Engineer: The target is the SirA protein from Alphaproteobacteria.

Target sequence: MFQNFTSDFFIDITDDVCPMTFVKTKLLIEKMKSGQIIEIRLCGREPLDNVPRNLKEHGHELLCLERERGSLMPYGVHRLVVKKN

Starting antibody Fv, numbered sequentially along each chain: VH: EVQLVQSGAEVKKPGASVKVSCKASGYTFTNFEMHWVRQAPGQGLEWIGYIFPTYGRATYRRKFQGRVTMTADTSTSTVYMELSSLRSEDTAVYYCARIDDGDVIKSALAYWGQGTLVTVSS VL: DVQVTQSPSSLSASVGDRVTITCRSSQSLLYSDDEDFLSWYLHKPGKAPQLLIYEASKRASGVPDRFSGSGSGTDFTLTISSLQPEDFATYYCQQVYEEPPTFGQGTKVEIK

Folding the sequences together gives this model.
Amino acid sequence: MFQNFTSDFFIDITDDVCPMTFVKTKLLIEKMKSGQIIEIRLCGREPLDNVPRNLKEHGHELLCLERERGSLMPYGVHRLVVKKN
Amino acid sequence: EVQLVQSGAEVKKPGASVKVSCKASGYTFTNFEMHWVRQAPGQGLEWIGYIFPTYGRATYRRKFQGRVTMTADTSTSTVYMELSSLRSEDTAVYYCARIDDGDVIKSALAYWGQGTLVTVSS
Amino acid sequence: DVQVTQSPSSLSASVGDRVTITCRSSQSLLYSDDEDFLSWYLHKPGKAPQLLIYEASKRASGVPDRFSGSGSGTDFTLTISSLQPEDFATYYCQQVYEEPPTFGQGTKVEIK
Repeated sequence: MFQNFTSDFFIDITDDVCPMTFVKTKLLIEKMKSGQIIEIRLCGREPLDNVPRNLKEHGHELLCLERERGSLMPYGVHRLVVKKN
Repeated sequence: EVQLVQSGAEVKKPGASVKVSCKASGYTFTNFEMHWVRQAPGQGLEWIGYIFPTYGRATYRRKFQGRVTMTADTSTSTVYMELSSLRSEDTAVYYCARIDDGDVIKSALAYWGQGTLVTVSS
Repeated sequence: DVQVTQSPSSLSASVGDRVTITCRSSQSLLYSDDEDFLSWYLHKPGKAPQLLIYEASKRASGVPDRFSGSGSGTDFTLTISSLQPEDFATYYCQQVYEEPPTFGQGTKVEIK
């Protein structure tokens, strides 16, 4: 069962490449208030490594990172849920 | 009882477009990628791309980029694949396909439509 | 793109024979410690492909146990322990490790 989070913000970066994946996500998080939750839809070997790592390094809390249930490939679309600190 | 039912055979002239439909039932339509695969006569299976019905976002194999468009209609649980600027080498049976999903993600195409023959001839 | 190559391209066999088909990938398909993203399909003219094996060795639901998959990394094998009349078909491996997911060229299993 996927965990059910009520997210305040959503961004889909599946069409982006690093570093734009992180840049777009960081800019949206900067507009959020502390404690708010963002859901990020992303895919690909580089974004799946870089975006969660960089957000954690910027002090945010990683609540989950799960491959979407309907995705064929291991580096396919994932659901990343982050809480702004 | 996942079912994928495709539209009927099409005959087209070079330069035309074709739009093949795939109606899904027996599952939550928006939770799964819908993939498209074709087989030209005497050839093997060839992956075309997929669509995420929730956001209508699609990814296409590079050779089809610019000629293929995939769309989804969540109200009818139907995906569409449109291929434009048709050539004789686009003659093939086109299939829609979805992954298997019990309680564990299975990375393989388990459910297939019956196929749609598209014939491109002058 | 990751290439997967099947061997043989075709074979002739009799009912009851043991059939072995190989699939070799241009790069490793092993994800983490134990998930090889390689699948096997059966395809008959006029019918949709049928999934047989996923993750190299796991049998799909409803697939007879005469079908088995083995291998890891770059080298994979589909085995049919005792060929049945309904098994005369073309078999495809597919890698789904890296986009675009690619199929092997196929192995046609014909009646002798």

Analyst: All structures and binding effects here are computed estimates, and none has been tested experimentally.

Engineer: Estimate whether VH Phe32Tyr improves, impairs or maintains binding.

Analyst: It likely maintains binding, so the starting design remains the parent sequence. Either ring rests against target Gly70, and the added hydroxyl finds no new partner.

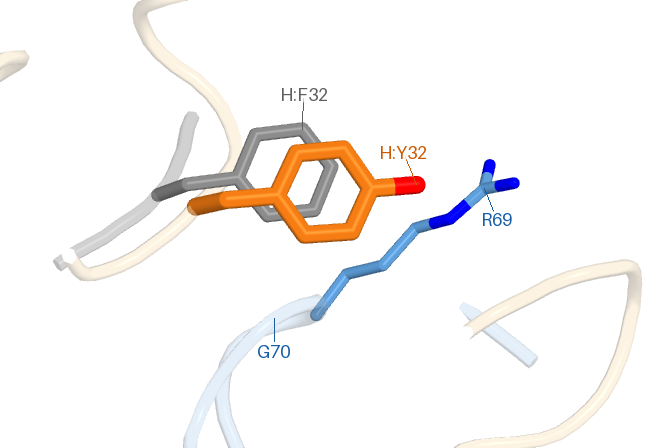
VH Phe32Tyr near target Arg69 and Gly70, with the old side chain gray, the new one orange and target residues blue. Each close-up shows one of several predicted models, with close polar atoms joined by dashes; the description keeps to bonds found in a majority of the models.

Engineer: Does VH Tyr50Trp give the target a stronger partner than the parent sequence?

Analyst: No, the prediction is an equivalent one, and Tyr50 stays. This CDR-H2 residue only grazes target Met73, and the larger indole does no more.

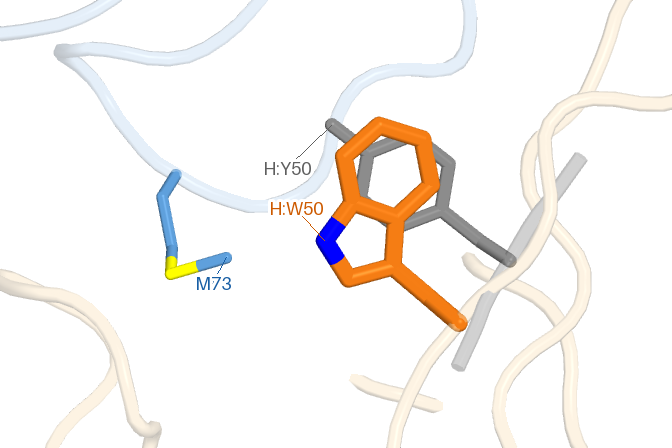
VH Tyr50Trp beside target Met73.

Engineer: If VH Phe32Gln, VH Phe52Asp and VL Pro101Tyr were adopted together, would they be worth keeping?

Analyst: No, predicted binding declines. In the parent sequence, VH Phe32 meets target Gly70, VH Phe52 meets target Val77, and VL Pro101 lies against target Leu72 and Met73. The mutant cannot be placed reliably, so its contacts are unknown. Lost aromatic surface or crowding by tyrosine could contribute, but no single swap can be blamed.

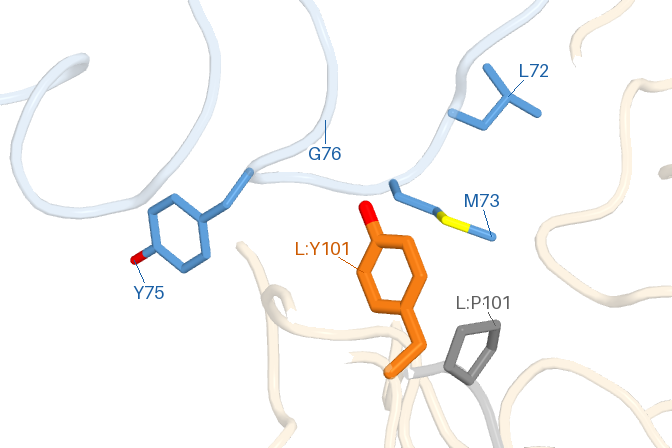
VL Pro101Tyr with target Leu72, Met73, Tyr75 and Gly76.

Engineer: What is your verdict on VH Asp101Arg: a help, a hindrance or neither?

Analyst: Neither, according to the prediction, so Asp101 stays. This CDR-H3 aspartate forms a salt bridge with target Arg69, while arginine finds no lasting contact. Since even reversing the charge is tolerated, that bridge probably contributes little.

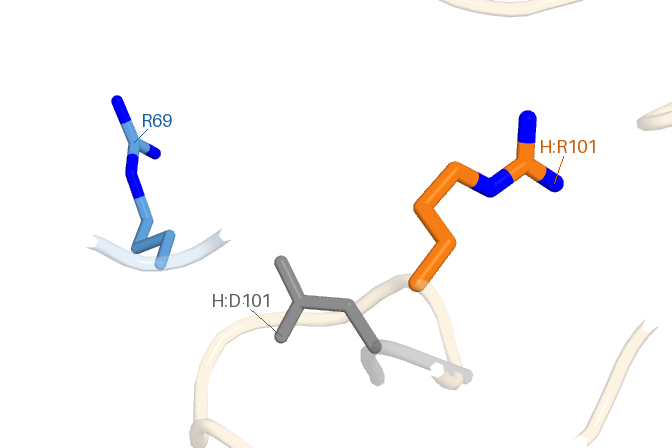
VH Asp101Arg near target Arg69.

Engineer: Classify the mutant with VH Phe32Tyr, Phe52Glu and Tyr55Trp as affinity-enhancing, affinity-reducing or neutral.

Analyst: Affinity-enhancing in the model, and it becomes the parent sequence. In CDR-H2, position 52 trades its contact with target Val77 for a salt bridge to target Arg41, though it sits near the like charge of target Glu68. VH Trp55 keeps the tyrosine's contact with Arg41 and also reaches target Phe10. VH Tyr32 still rests on target Gly70.

An acid and a broad ring plausibly suit arginine, one pairing with its charge and the other covering its side chain. Phe32Tyr is neutral alone, which points toward the CDR-H2 swaps, but their contributions cannot be separated.

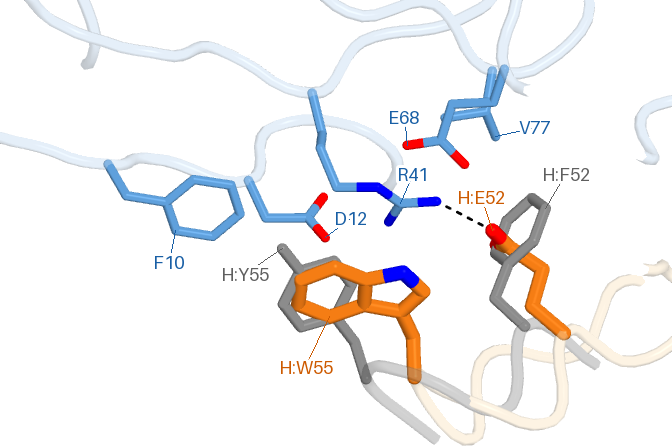
VH Tyr55Trp and Phe52Glu with target Phe10, Asp12, Arg41, Glu68 and Val77.

Engineer: True or false: VH Asn31Asp would boost affinity for the target.

Analyst: True, predicted affinity goes up, and the swap joins the parent sequence. Both versions of this CDR-H1 residue only brush target Arg69 and Gly70, so direct contacts do not explain the gain. Attraction between the new negative charge and Arg69 is one possibility.

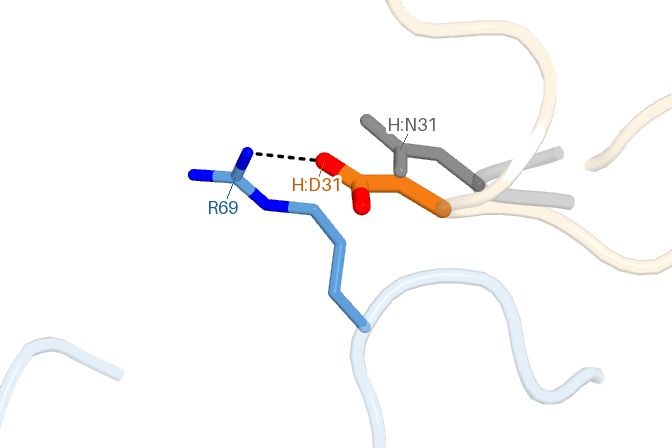
VH Asn31Asp near target Arg69.

Engineer: Estimate whether VL Glu99Pro improves, impairs or maintains binding.

Analyst: It likely impairs binding and is not kept. The CDR-L3 glutamate lies against target Met73. Proline also reaches target Cys43 and Gly76, but the antibody shifts. New contacts appear, including VH Tyr50 with target Val77, while VH Glu52 loses its bridge to target Arg41, VH Tyr32 leaves target Gly70, and VH Arg57 leaves target Thr14. Proline's restricted backbone may favor a placement that costs more than it gains.

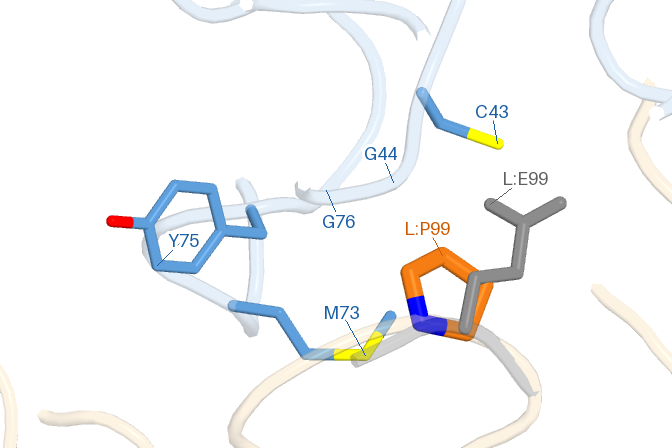
VL Glu99Pro near target Cys43, Met73 and Gly76, with the old binder laid onto the new pose.

Engineer: Does VH Trp55Asp give the target a stronger partner than the parent sequence?

Analyst: No, a far weaker one is predicted, so Trp55 stays. Aspartate replaces the ring's contact with target Arg41 by a salt bridge. Elsewhere, VL Tyr97 gains a hydrogen bond to target Tyr75, and VH Arg57 loses target Thr14. With VH Glu52 already paired to Arg41, another acid probably cannot repay the loss of aromatic surface.

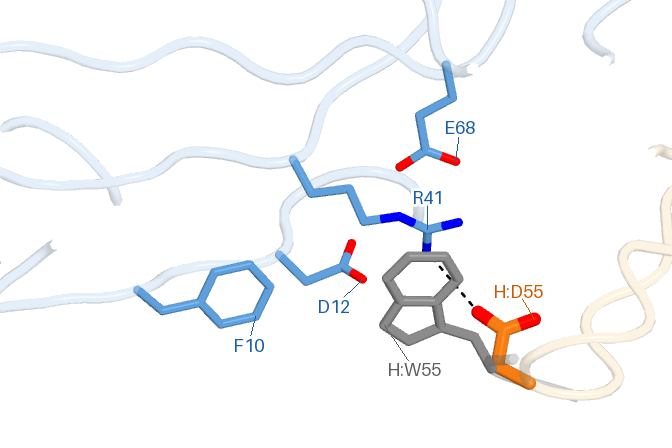
VH Trp55Asp with target Phe10, Asp12, Arg41 and Glu68.

Engineer: If VH Trp55Tyr, VL Glu99Pro and VL Pro101Ala were adopted, would they be worth keeping?

Analyst: No, computed binding declines. VH Tyr55 touches target Phe2 where tryptophan meets target Arg41. VL Pro99 again adds target Cys43 and Gly76, and VL Ala101 preserves the contact with target Met73. The antibody shifts, giving VH Arg57 a bridge to target Glu39 but breaking the one between VH Glu52 and target Arg41. VH Glu33 also approaches the like charge of target Glu68. This resembles Glu99Pro alone, although the other swaps may contribute.

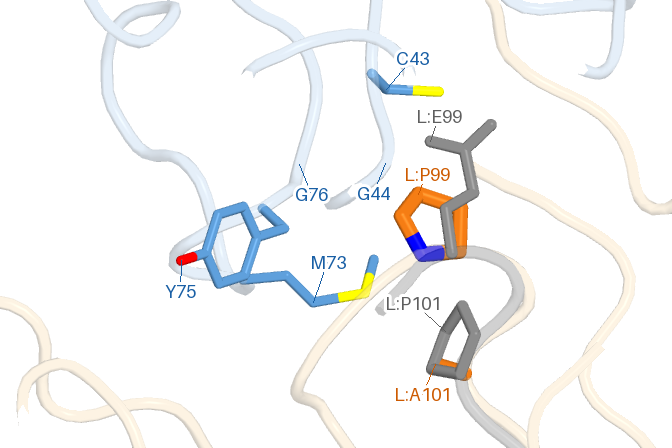
VL Glu99Pro and Pro101Ala near target Cys43, Met73 and Gly76, with the old binder laid onto the new pose.

Engineer: Is VL Tyr97Asn a help, a hindrance or neither?

Analyst: Neither, really, in the model, and the parent sequence stands. The CDR-L3 tyrosine leans on target Tyr75, whereas asparagine only skims target Arg45, Pro74 and Tyr75. VH Tyr50 meanwhile settles against target Met73. Either that compensates, or the ring at VL 97 adds little.

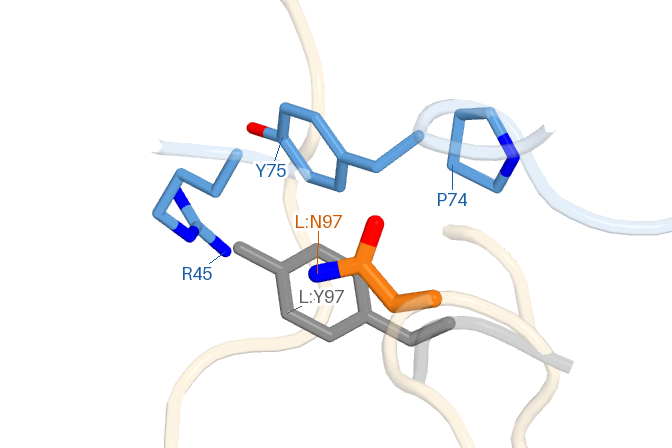
VL Tyr97Asn with target Arg45, Pro74 and Tyr75.

Engineer: Classify VH Ala108Tyr as affinity-enhancing, affinity-reducing or neutral.

Analyst: It is predicted to be affinity-reducing, so Ala108 stays. Both side chains make only glancing contact with target Leu72, which leaves the loss unexplained. A bulky ring might be hard to accommodate in this part of CDR-H3.

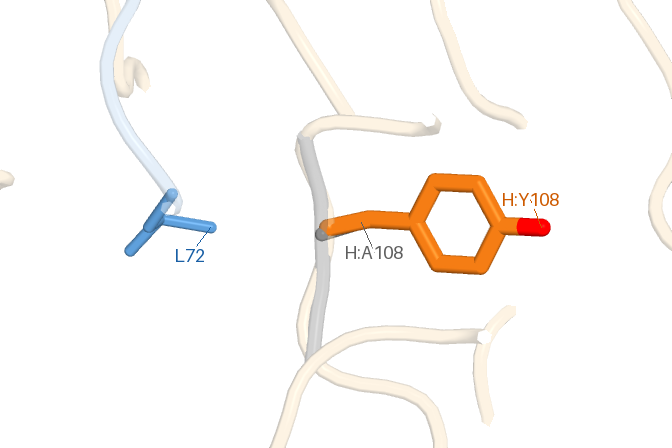
VH Ala108Tyr beside target Leu72.

Engineer: True or false: VL Glu98Leu would boost affinity.

Analyst: False; expected affinity stays level, and Glu98 remains. Glutamate lightly touches target Arg45 and Met73. Leucine sits against target Tyr75, which also gains a hydrogen bond from VL Tyr97. Added contacts need not bring a net benefit.

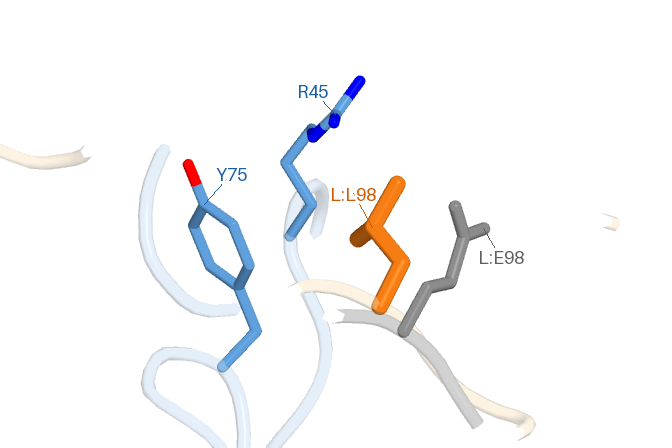
VL Glu98Leu with target Arg45 and Tyr75.

Engineer: Estimate whether combining VH Glu33Leu, VL Phe37Glu and VL Tyr97Trp improves, impairs or maintains binding.

Analyst: It likely impairs binding severely, and none of the swaps is kept. VH Glu33 hydrogen-bonds to target Ser71 and the backbone of target Leu72, and pairs backbone to backbone with target Gly70. VL Phe37 covers target Pro74, and VL Tyr97 meets target Tyr75.

The mutant has no dependable placement to compare. Leucine's side chain cannot form hydrogen bonds, and glutamate is a poor match for a nonpolar proline ring. Both are plausible causes, but neither is isolated.

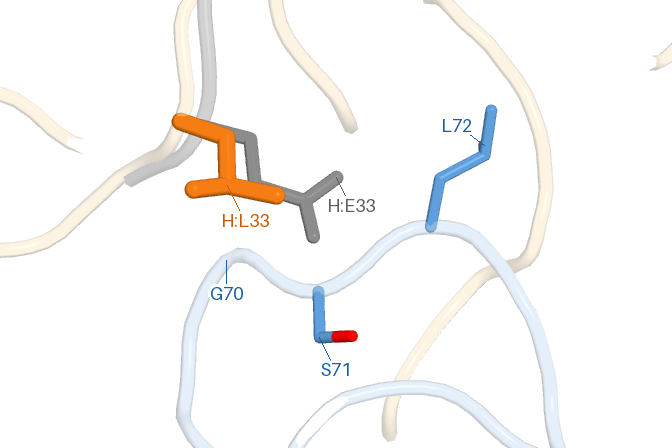
VH Glu33Leu near target Gly70, Ser71 and Leu72, with the mutant laid onto the earlier design's pose.

Engineer: Does VL Tyr97Leu give the target a stronger partner than the parent sequence?

Analyst: Yes, a stronger partner is predicted, and this mutant becomes the parent sequence. Leucine rests against target Tyr75 just as tyrosine does, so no new contact explains the gain. Given that asparagine loosens this contact and is neutral, a compact nonpolar side chain may simply fit better than either.

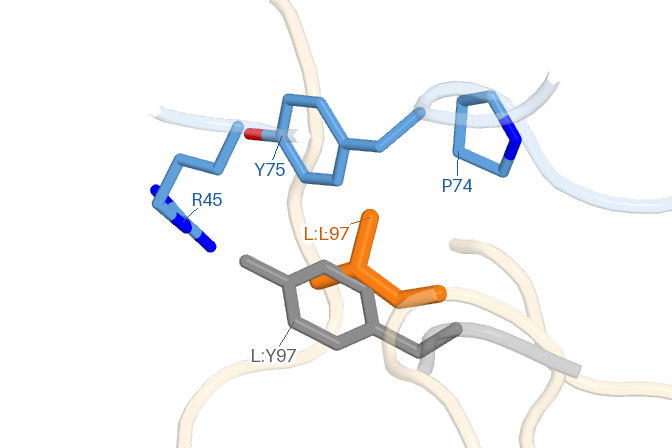
VL Tyr97Leu with target Arg45, Pro74 and Tyr75.

Engineer: If VH Glu52Gln, Trp55Tyr and Arg57Lys were adopted, would they be worth keeping?

Analyst: Not especially; modeled binding barely changes, so the parent sequence stands. VH Gln52 gives up the bridge to target Arg41 but also removes the like charge near target Glu68. VH Tyr55 covers target Phe10 and Arg41 as tryptophan does. VH Arg57 touches target Thr14 and pairs with target Asp15, while lysine keeps that pairing, hydrogen-bonds to Thr14 and adds a bridge to target Asp12, close to the positive Arg41. Target Arg69 gains contact with VH Asp31 and loses it with VH Ile105. These gains and losses may cancel.

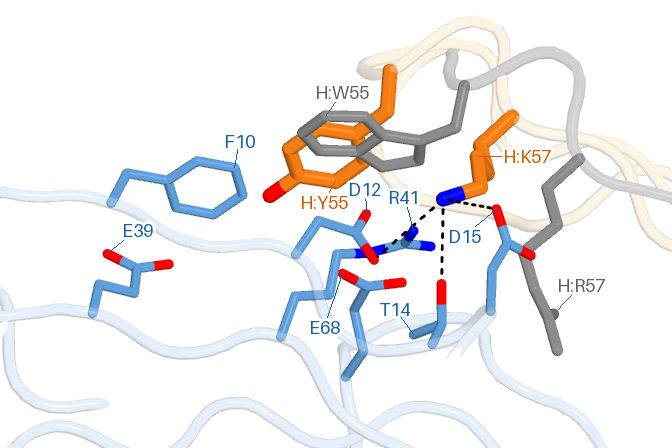
VH Arg57Lys and Trp55Tyr with target Phe10, Asp12, Thr14, Asp15 and Arg41.

Engineer: What is your verdict on VL Glu99Pro now that VL Leu97 is present: a help, a hindrance or neither?

Analyst: A predicted hindrance, so Glu99 stays. Proline extends the contact from target Met73 to Cys43, Tyr75 and Gly76, but the antibody shifts again. Despite some new contacts elsewhere, VH Tyr32 leaves target Gly70, VH Glu33 loses its hydrogen bond to target Ser71, and VH Glu52 loses its bridge to target Arg41. This VL swap appears to exact its cost in VH.

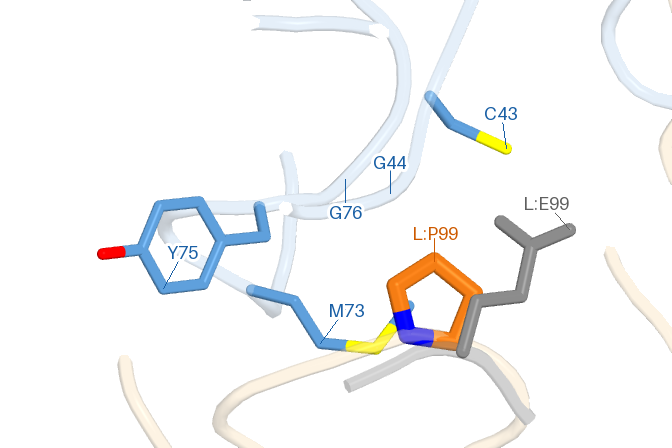
VL Glu99Pro near target Cys43, Met73, Tyr75 and Gly76, with the old binder laid onto the new pose.

Engineer: Which design comes out best overall?

Analyst: The one carrying VH Asn31Asp, Phe32Tyr, Phe52Glu and Tyr55Trp with VL Tyr97Leu. Its predicted binding is far better than the starting design's, with moderate confidence in the interface. In this model, VH Asp31 forms a salt bridge with target Arg69, as does VL Glu98 with target Arg45.

Its sequence is: VH: EVQLVQSGAEVKKPGASVKVSCKASGYTFTDYEMHWVRQAPGQGLEWIGYIEPTWGRATYRRKFQGRVTMTADTSTSTVYMELSSLRSEDTAVYYCARIDDGDVIKSALAYWGQGTLVTVSS VL: DVQVTQSPSSLSASVGDRVTITCRSSQSLLYSDDEDFLSWYLHKPGKAPQLLIYEASKRASGVPDRFSGSGSGTDFTLTISSLQPEDFATYYCQQVLEEPPTFGQGTKVEIK

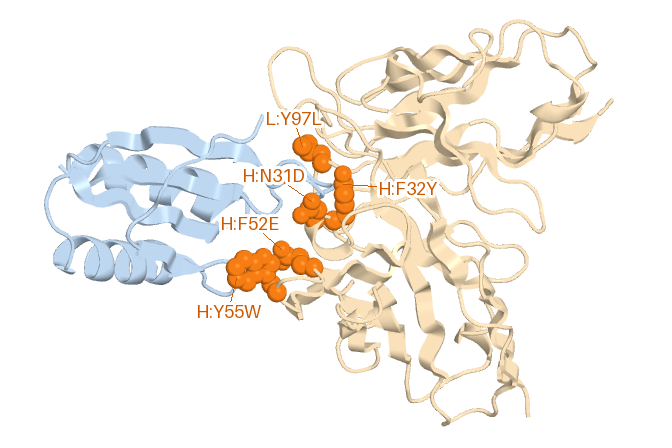
The whole final complex, with the target pale blue, the binder pale orange and side chains that differ from the start as orange spheres.

Engineer: What does this target want from a binder?

Analyst: The predictions favor a close hold on the target loop from Arg69 to Tyr75. VH Glu33 and Ser107 supply hydrogen bonds, while VH His35, Ile99 and Leu109 and VL Val96 surround target Leu72. VL Glu99 and Pro101 meet target Met73, and the rings of VL Tyr31 and Phe37 cover target Pro74. Most of these roles rest on modeled contacts rather than individual swaps.

Along that loop, the favored choices are aspartate at VH 31 and leucine at VL 97. Beside it, target Phe10 and Arg41 appear to suit an aromatic ring at VH 55, accompanied by glutamate or possibly glutamine at VH 52, and a positive side chain at VH 57 faces target Asp15.

The predictions argue against aspartate at VH 55, tyrosine at VH 108 and proline at VL 99, and against stripping several established ring contacts or hydrogen bonds at once. They favor swaps that preserve the antibody's placement over those that add local contacts while shifting it.